# Reading the Interface Between a Minibinder and a Fic Protein

A tryptophan, the largest of side chains, sits on a helix in this site on a Fic family protein from Euryarchaeota. Nonpolar residues lie beside it, while lysines, arginines and acidic residues line other parts of the surface. Our 63-residue binder meets the site with two helices and a long connecting loop.

Target sequence: MEEFTIEEIIGYHKEIIENSDFEGDQGQAGEFLNYGNLDFTIEFSNNYTDPFEKAAYLLHGIAKGHPFVQGNKRLAFLLSSLVLWRTPECYTIISSKEENDAFVREIAKGNKTFEEVTIWLRTIVKKEL

Starting binder: MTKEELKALVNLFYSVFIHGIPKGGKPPDDYDPMYYPAFDDDSPENQAKLRKEYIELLRKVFR

Here is the predicted structure of the unmutated complex.
């Protein structure tokens, strides 16, 4: 299972923000609230061998931990989807936009545990292999 | 991954997984939205097409 570098994640964040017309995103590409929080979350996620736990740790840690000024939920969801894709099974997320939005907002509010996020990710994927 | 592939990935990610805002509508007032300005093409047929394009890009970039 390949590991993200912090430089790659910053690159994803910049593209997410630069590809956004949302007024609150303007000028926020790569702008941190807490760089150390992101660095720790990435590093610790590499302790998981289960791709659903790794994806959930990144999703929970970034959406709730809020390491950037803007785009944390969108980035967190993108990264989790990529972790799941980069498995032998090539898992893809099949849940609706409405379900994704609702659940990820609850993560950001602190209303979902890491375990609940892991379980959720297992329920919303299909194998593409 | 090239810069062009990164842009394509994020565009398709937005189109498949993130809410479109209807033309003439407003996003919610929050600081970290799961929204972007919508195109008027949220039909199931078009969403299936965009999902297929997204998966094809993933296979190209990550294989």
């Amino acid at each position: 299972m390949e590991e993200f570098t912090i430089e790659e994640i910053i690159g994803y964040h910049k593209e997410i923000i630069e590809n956004s017309d949302f007024e609150g995103d303007q000028g926020q590409a790569g702008e941190f609230l807490n760089y150390g929080n992101l660095d720790f979350t990435i590093e610790f996620s590499n302790n998981y061998t289960d791709p659903f736990e790794k994806a959930a740790y990144l999703l929970h840690g970034i959406a709730k931990g809020h390491p950037f000024v803007q785009g944390n939920k969108r980035l967190a969801f993108l990264l989790s989807s990529l972790v799941l894709w980069r498995t032998p099974e090539c898992y893809t997320i099949i849940s609706s936009k409405e379900e994704n939005d609702a659940f990820v907002r609850e993560i950001a509010k602190g209303n979902k545990t890491f375990e609940e996020v892991t379980i959720w990710l297992r329920t919303i994927v299909k194998k593409e292999l | 991954m090239t810069k062009e592939e990164l842009k394509a990935l994020v565009n398709l990610f937005y189109s498949v997984f993130i809410h479109g805002i209807p033309k003439g509508g407003k996003p919610p007032d929050d600081y970290d939205p799961m929204y972007y300005p919508a195109f008027d093409d949220d039909s199931p047929e078009n969403q299936a097409k965009l999902r297929k394009e997204y998966i094809e890009l993933l296979r190209k970039v990550f294989r």

All structures and binding effects here are model predictions, and experiments might show something different. Every swap is made in the binder, and each mutant is built from the running best and compared with it.

## 1. H19P and Y36A

Is the H19P, Y36A mutant a weaker or stronger partner for the target?

Prediction: Stronger, it appears, so both loop swaps carry forward. Proline keeps histidine's contacts with target K97 and D101 but leaves E98. A36 grazes target F22, where tyrosine had no lasting contact. Proline may help by stiffening the loop, though neither swap is tested alone.

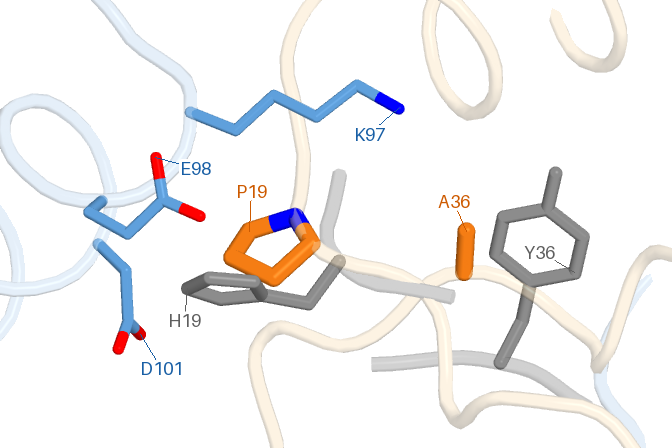
H19P and Y36A, with old side chains gray, new ones orange, and target K97, E98 and D101 blue. Here and below, any dashes link polar atoms that lie close in one sampled model; the text counts only contacts that most of the models share.

## 2. Y54N and L58V

Do Y54N and L58V weaken the interaction?

Prediction: Yes, greatly. In helix 2, Y54 only brushes target S81 and L82, while L58 rests against target W85. Both replacements touch W85, but their smaller size may leave the helix poorly supported. Binder R51 also loses its bonds to target T92 and E128.

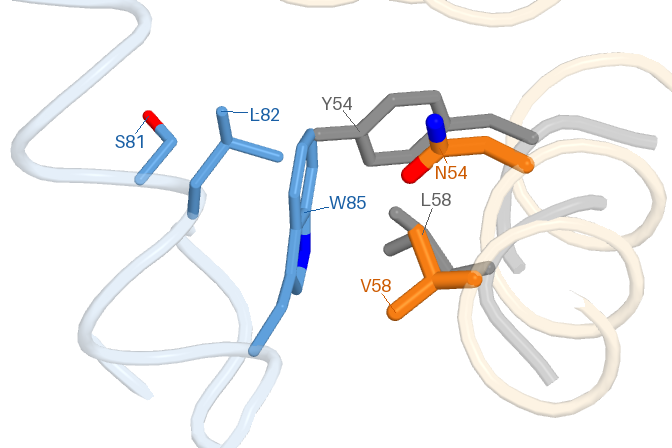
Y54N and L58V with target S81, L82 and W85.

## 3. R59E and F62A

R59E with F62A would impair recognition of the target. True?

Prediction: True, recognition suffers. Near the binder's end, F62 covers target L82, W85 and R86, whereas alanine scarcely reaches that patch. E59 still meets W85 but lacks arginine's hydrogen bond to the target E128 backbone. Either loss could matter.

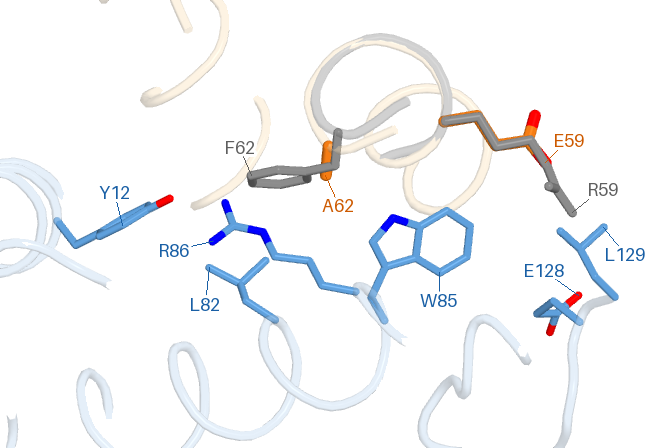
R59E and F62A with target L82, W85, R86 and E128.

## 4. F39Y, Q47M and I55Y

Are F39Y, Q47M and I55Y worth making?

Prediction: Not for binding; little change is expected, and the running best stays. In helix 2, Y55 keeps isoleucine's contact with target W85 and adds a hydrogen bond to the I93 backbone. M47 gives up a hydrogen bond to target K97, and loop residue 39 loses its faint touch there. Gains and losses may cancel.

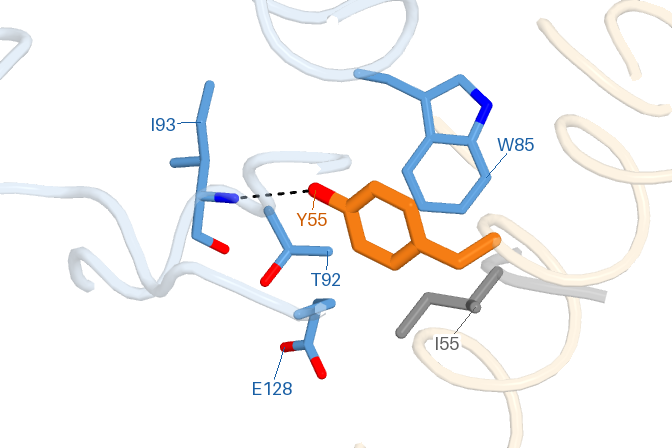
I55Y with target W85, T92, I93 and E128.

## 5. Y14A, I18L and I21V

Would the Y14A, I18L, I21V mutant be preferred over the running best?

Prediction: Yes, it binds better, and all three swaps are kept. Just past helix 1, L18 settles against target R74 and F77, whereas isoleucine only skimmed R74 and K97. A14 gives up tyrosine's contacts with target I16 and R74, and V21 makes no steady contact. Leucine's different branching may fit better, but the credit belongs to the set.

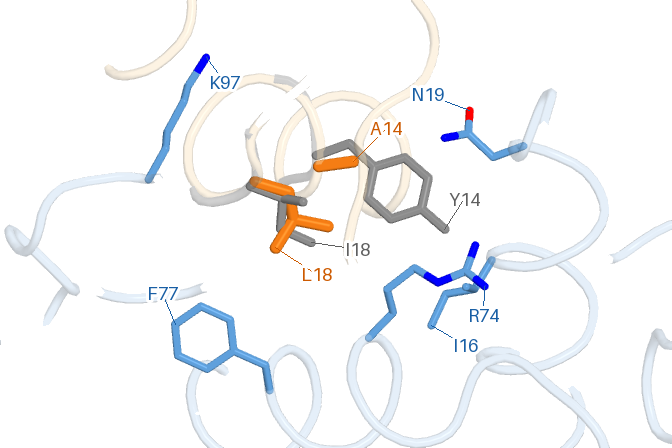
Y14A and I18L with target I16, N19, R74 and F77.

## 6. F17M and L58F

Do F17M and L58F make a weaker or stronger partner?

Prediction: Weaker, it appears. In helix 1, M17 preserves the contact with target I93 and the backbone hydrogen bond to N100. F58 reaches target L82 as well as W85, while binder I55 leaves target E128. These contacts do not readily explain the decline.

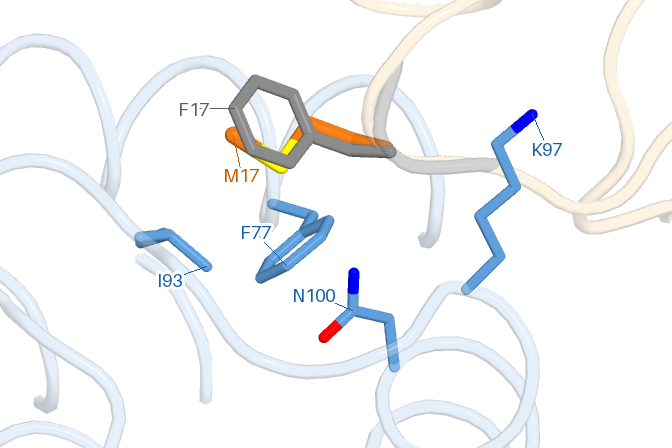
F17M with target F77, I93, K97 and N100.

## 7. L6P and M34S

Do L6P and M34S loosen the binder's hold?

Prediction: Yes, severely. L6 lies against target Y12 and E15; proline nearly loses touch and may distort helix 1. In the loop, M34 spans target K73, F77, N100, D101 and V104. Serine keeps K73 and hydrogen-bonds to D101, but falls short of the nonpolar F77 and V104.

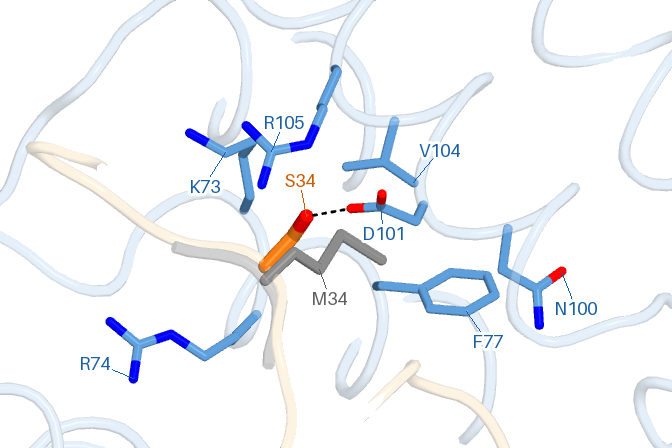
M34S with target K73, F77, D101 and V104.

## 8. V10N, D30A and L58Y

V10N, D30A and L58Y together would impair recognition. True?

Prediction: True, and by a wide margin. Alanine removes the loop's salt bridge to target R105. N10 still meets target E15 and I16, but puts a polar amide where valine offered a nonpolar surface. Y58 adds contact with target L82, as F58 did in another unfavorable mutant. The blame cannot be divided.

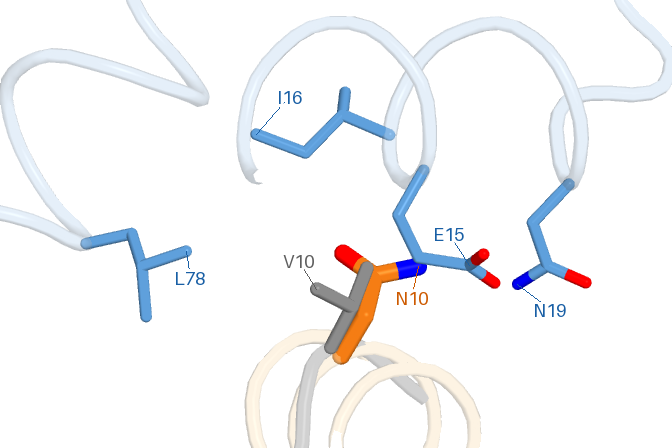
V10N with target E15, I16, N19 and L78.

## 9. F17L and R51M

What about F17L with R51M: worth it?

Prediction: Not for binding, which stays about level, so neither is kept. L17 retains phenylalanine's contacts and adds target F77. M51 loses arginine's bonds to target T92, I93 and E128, but also removes a positive charge near K126. That relief, and a new salt bridge from binder R59 to target E128, may compensate.

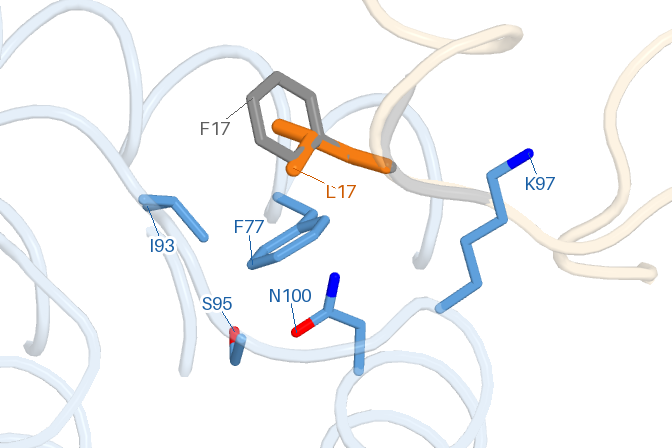
F17L with target F77, I93 and N100.

## 10. L6F and P33E

Would the L6F, P33E mutant be preferred for engaging the target?

Prediction: No, the running best binds better. F6 keeps leucine's partners. In the loop, E33 gains a salt bridge to target R105, but loses proline's fit against F22 and R74 and brings negative charge near D101. Those costs may outweigh the new attraction.

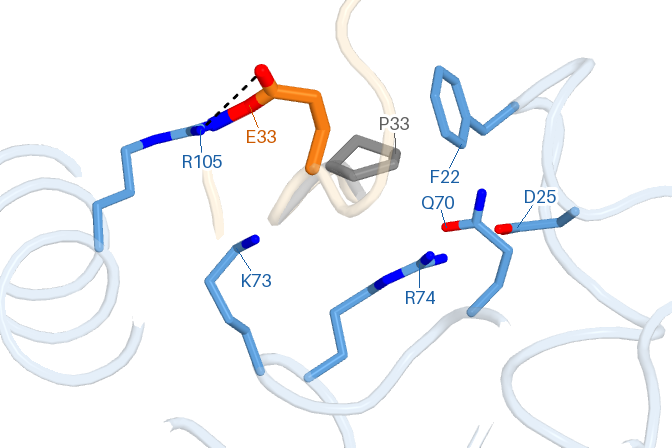
P33E with target F22, R74 and R105.

## 11. V10I, F17T and M34Y

Is the V10I, F17T, M34Y mutant a weaker or stronger partner?

Prediction: Weaker, it seems. The small, polar T17 keeps the backbone bond to target N100 but loses I93. I10 and Y34 retain most earlier contacts, while binder L18 and D32 lose interactions with target R74. Lost nonpolar contact or a crowded loop could be responsible.

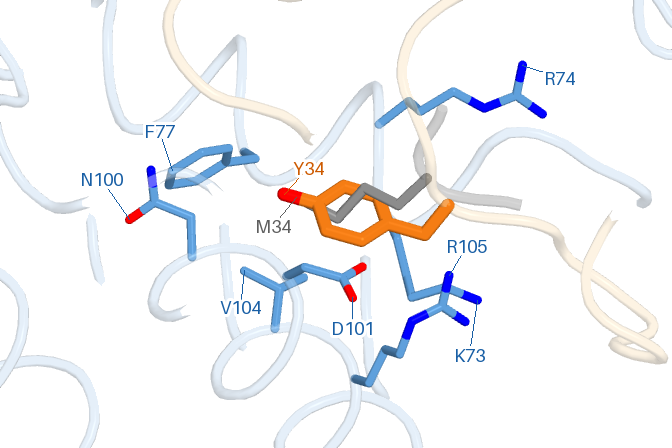
M34Y with target K73, R74, F77, D101 and V104.

## 12. F13L and F17K

Do F13L and F17K weaken the interaction?

Prediction: Yes, drastically. The original helix 1 rings lie against a largely nonpolar surface, F13 at target F77, L78 and S81, and F17 at I93. The mutant cannot be placed reliably, so its contacts are unknown. Shrinking one side chain while charging the other plausibly spoils the fit.

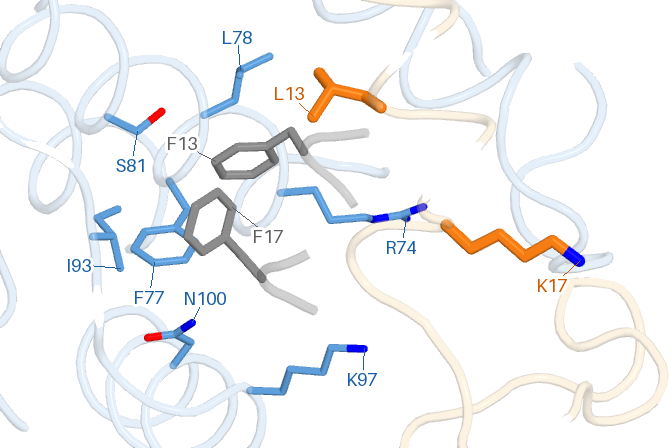
F13L and F17K laid onto the earlier design's pose, with target F77, L78, S81 and I93.

## 13. L18F, D32G and F62M

L18F, D32G and F62M would impair recognition. True?

Prediction: True, recognition declines. Binder D32 hydrogen-bonds to the target backbone at G71 and N72 and forms salt bridges with K73 and R74. Glycine keeps only a backbone bond to K73. F18 retains leucine's partners, and M62 loses target R86. The missing carboxylate is a likely cause, though it is not isolated.

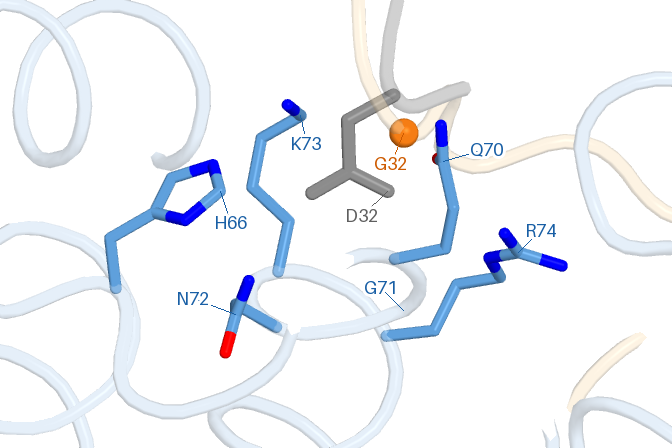
D32G with target G71, N72, K73 and R74.

## 14. Y35R and F62L

Is there anything to gain from Y35R and F62L?

Prediction: Not in binding, which holds about steady, so the running best stands. Loop residue 35 only grazes the target either way. L62 loses target R86 but still covers L82 and W85, adding a backbone hydrogen bond to W85. An aromatic ring seems dispensable here.

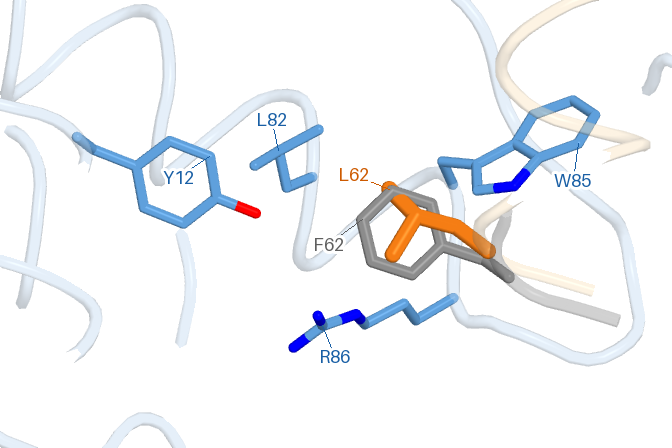
F62L with target L82, W85 and R86.

## 15. P19L and R59K

Would the P19L, R59K mutant be preferred over the running best?

Prediction: No, neither binds appreciably better, and the swaps are dropped. L19 adds target E98 to proline's K97 and D101 contacts. Lysine, long and positive like arginine, still lies along target W85, which may explain the tolerance.

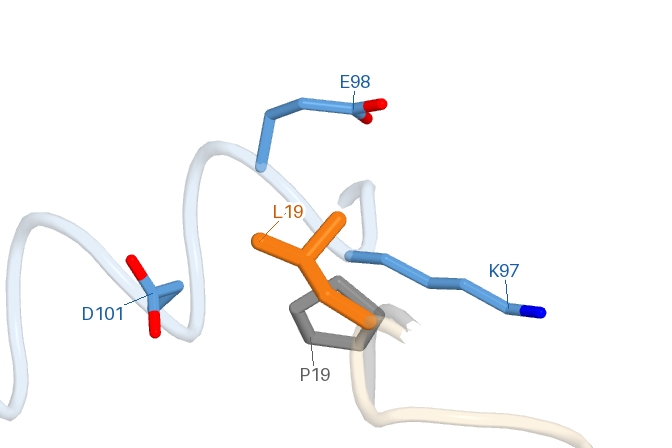
P19L with target K97, E98 and D101.

## 16. N11K and P33T

Do N11K and P33T make a weaker or stronger partner?

Prediction: Stronger, it appears, and this becomes the running best. In helix 1, residue 11 only brushes target N19 before and after. T33 keeps target F22 and the backbone bond to R74, but no longer leans on R74, and binder D32 loses its salt bridge there. The contacts do not explain the gain.

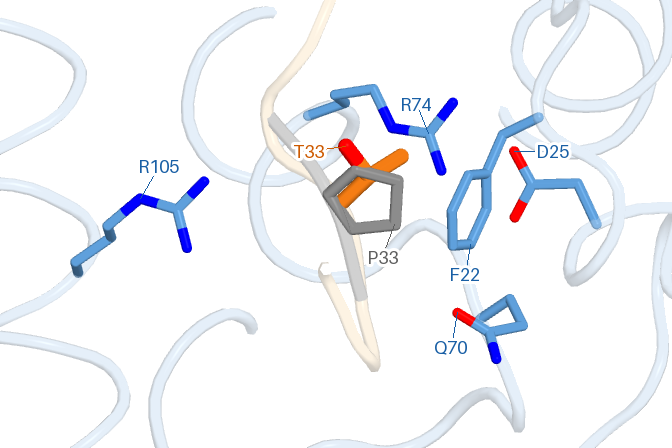
P33T with target F22, Q70 and R74.

## 17. K11N, P19T and D30L

Do K11N, P19T and D30L weaken the interaction?

Prediction: Yes, they do. Leucine cannot replace aspartate's salt bridge to target R105. T19 trades contact with target D101 for a hydrogen bond to the K97 backbone, and residue 11 remains peripheral. The result echoes the D30A mutant, hinting that the charge matters, though both include other swaps.

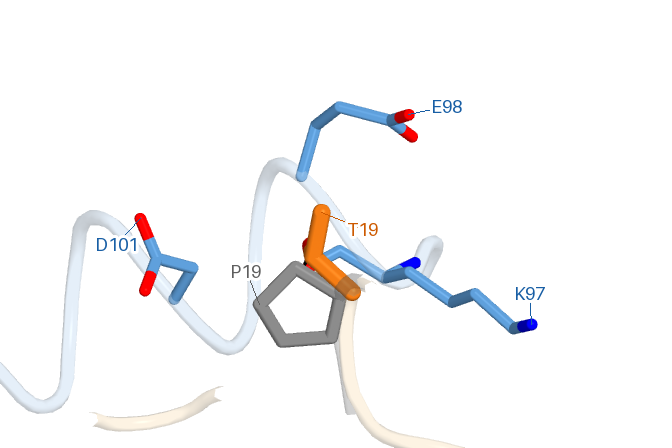
P19T with target K97, E98 and D101.

## 18. L6G, L18P and F62M

L6G, L18P and F62M would impair recognition. True?

Prediction: True, and heavily. G6 abandons target Y12 and E15, P18 loses R74 and F77, and M62 loses R86. Separate patches are uncovered at once, and flexible glycine may also destabilize helix 1.

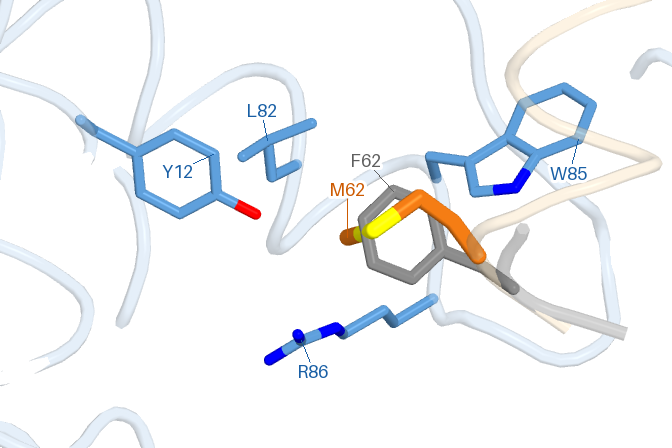
F62M with target L82, W85 and R86.

## What does this target want?

The overall best is mutant 16, carrying N11K, Y14A, I18L, H19P, I21V, P33T and Y36A. It is predicted to bind far better than the starting design, with a confidently modelled interface.

Final binder: MTKEELKALVKLFASVFLPGVPKGGKPPDDYDTMYAPAFDDDSPENQAKLRKEYIELLRKVFR

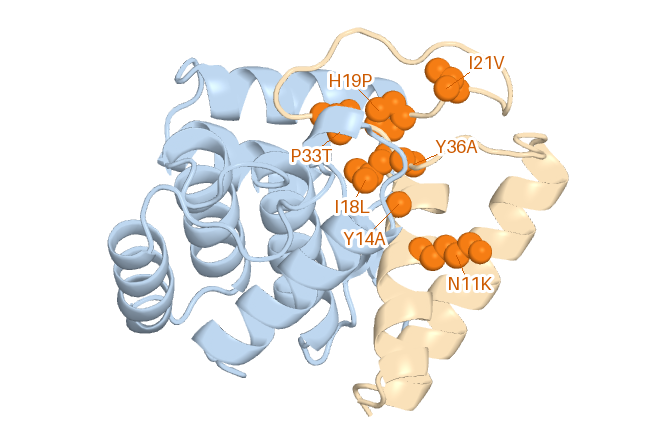
The final complex, with the target pale blue, the binder pale orange and side chains that differ from the start as orange spheres.

The predictions favor substantial nonpolar side chains in and just beyond helix 1: L6 against target Y12, V10 against I16, F13 and L18 around F77, and phenylalanine or perhaps leucine at 17 against I93. Around target W85, they favor binder L58 and phenylalanine or leucine at 62, with Y54 retained nearby.

In the binder's loop, they favor acidic D30 facing target R105, D32 facing K73 and the neighboring backbone, and the long, flexible M34 reaching F77 and V104. Threonine at 33 and lysine at 11 are favored as a pair.

They disfavor proline or glycine at binder position 6, polar residues at 10 and 17, glutamate at 33, removal of the aspartate at 30 or 32, and sharp trimming of the nonpolar anchors. Since every mutant combines swaps, each of these single-position lessons remains an inference.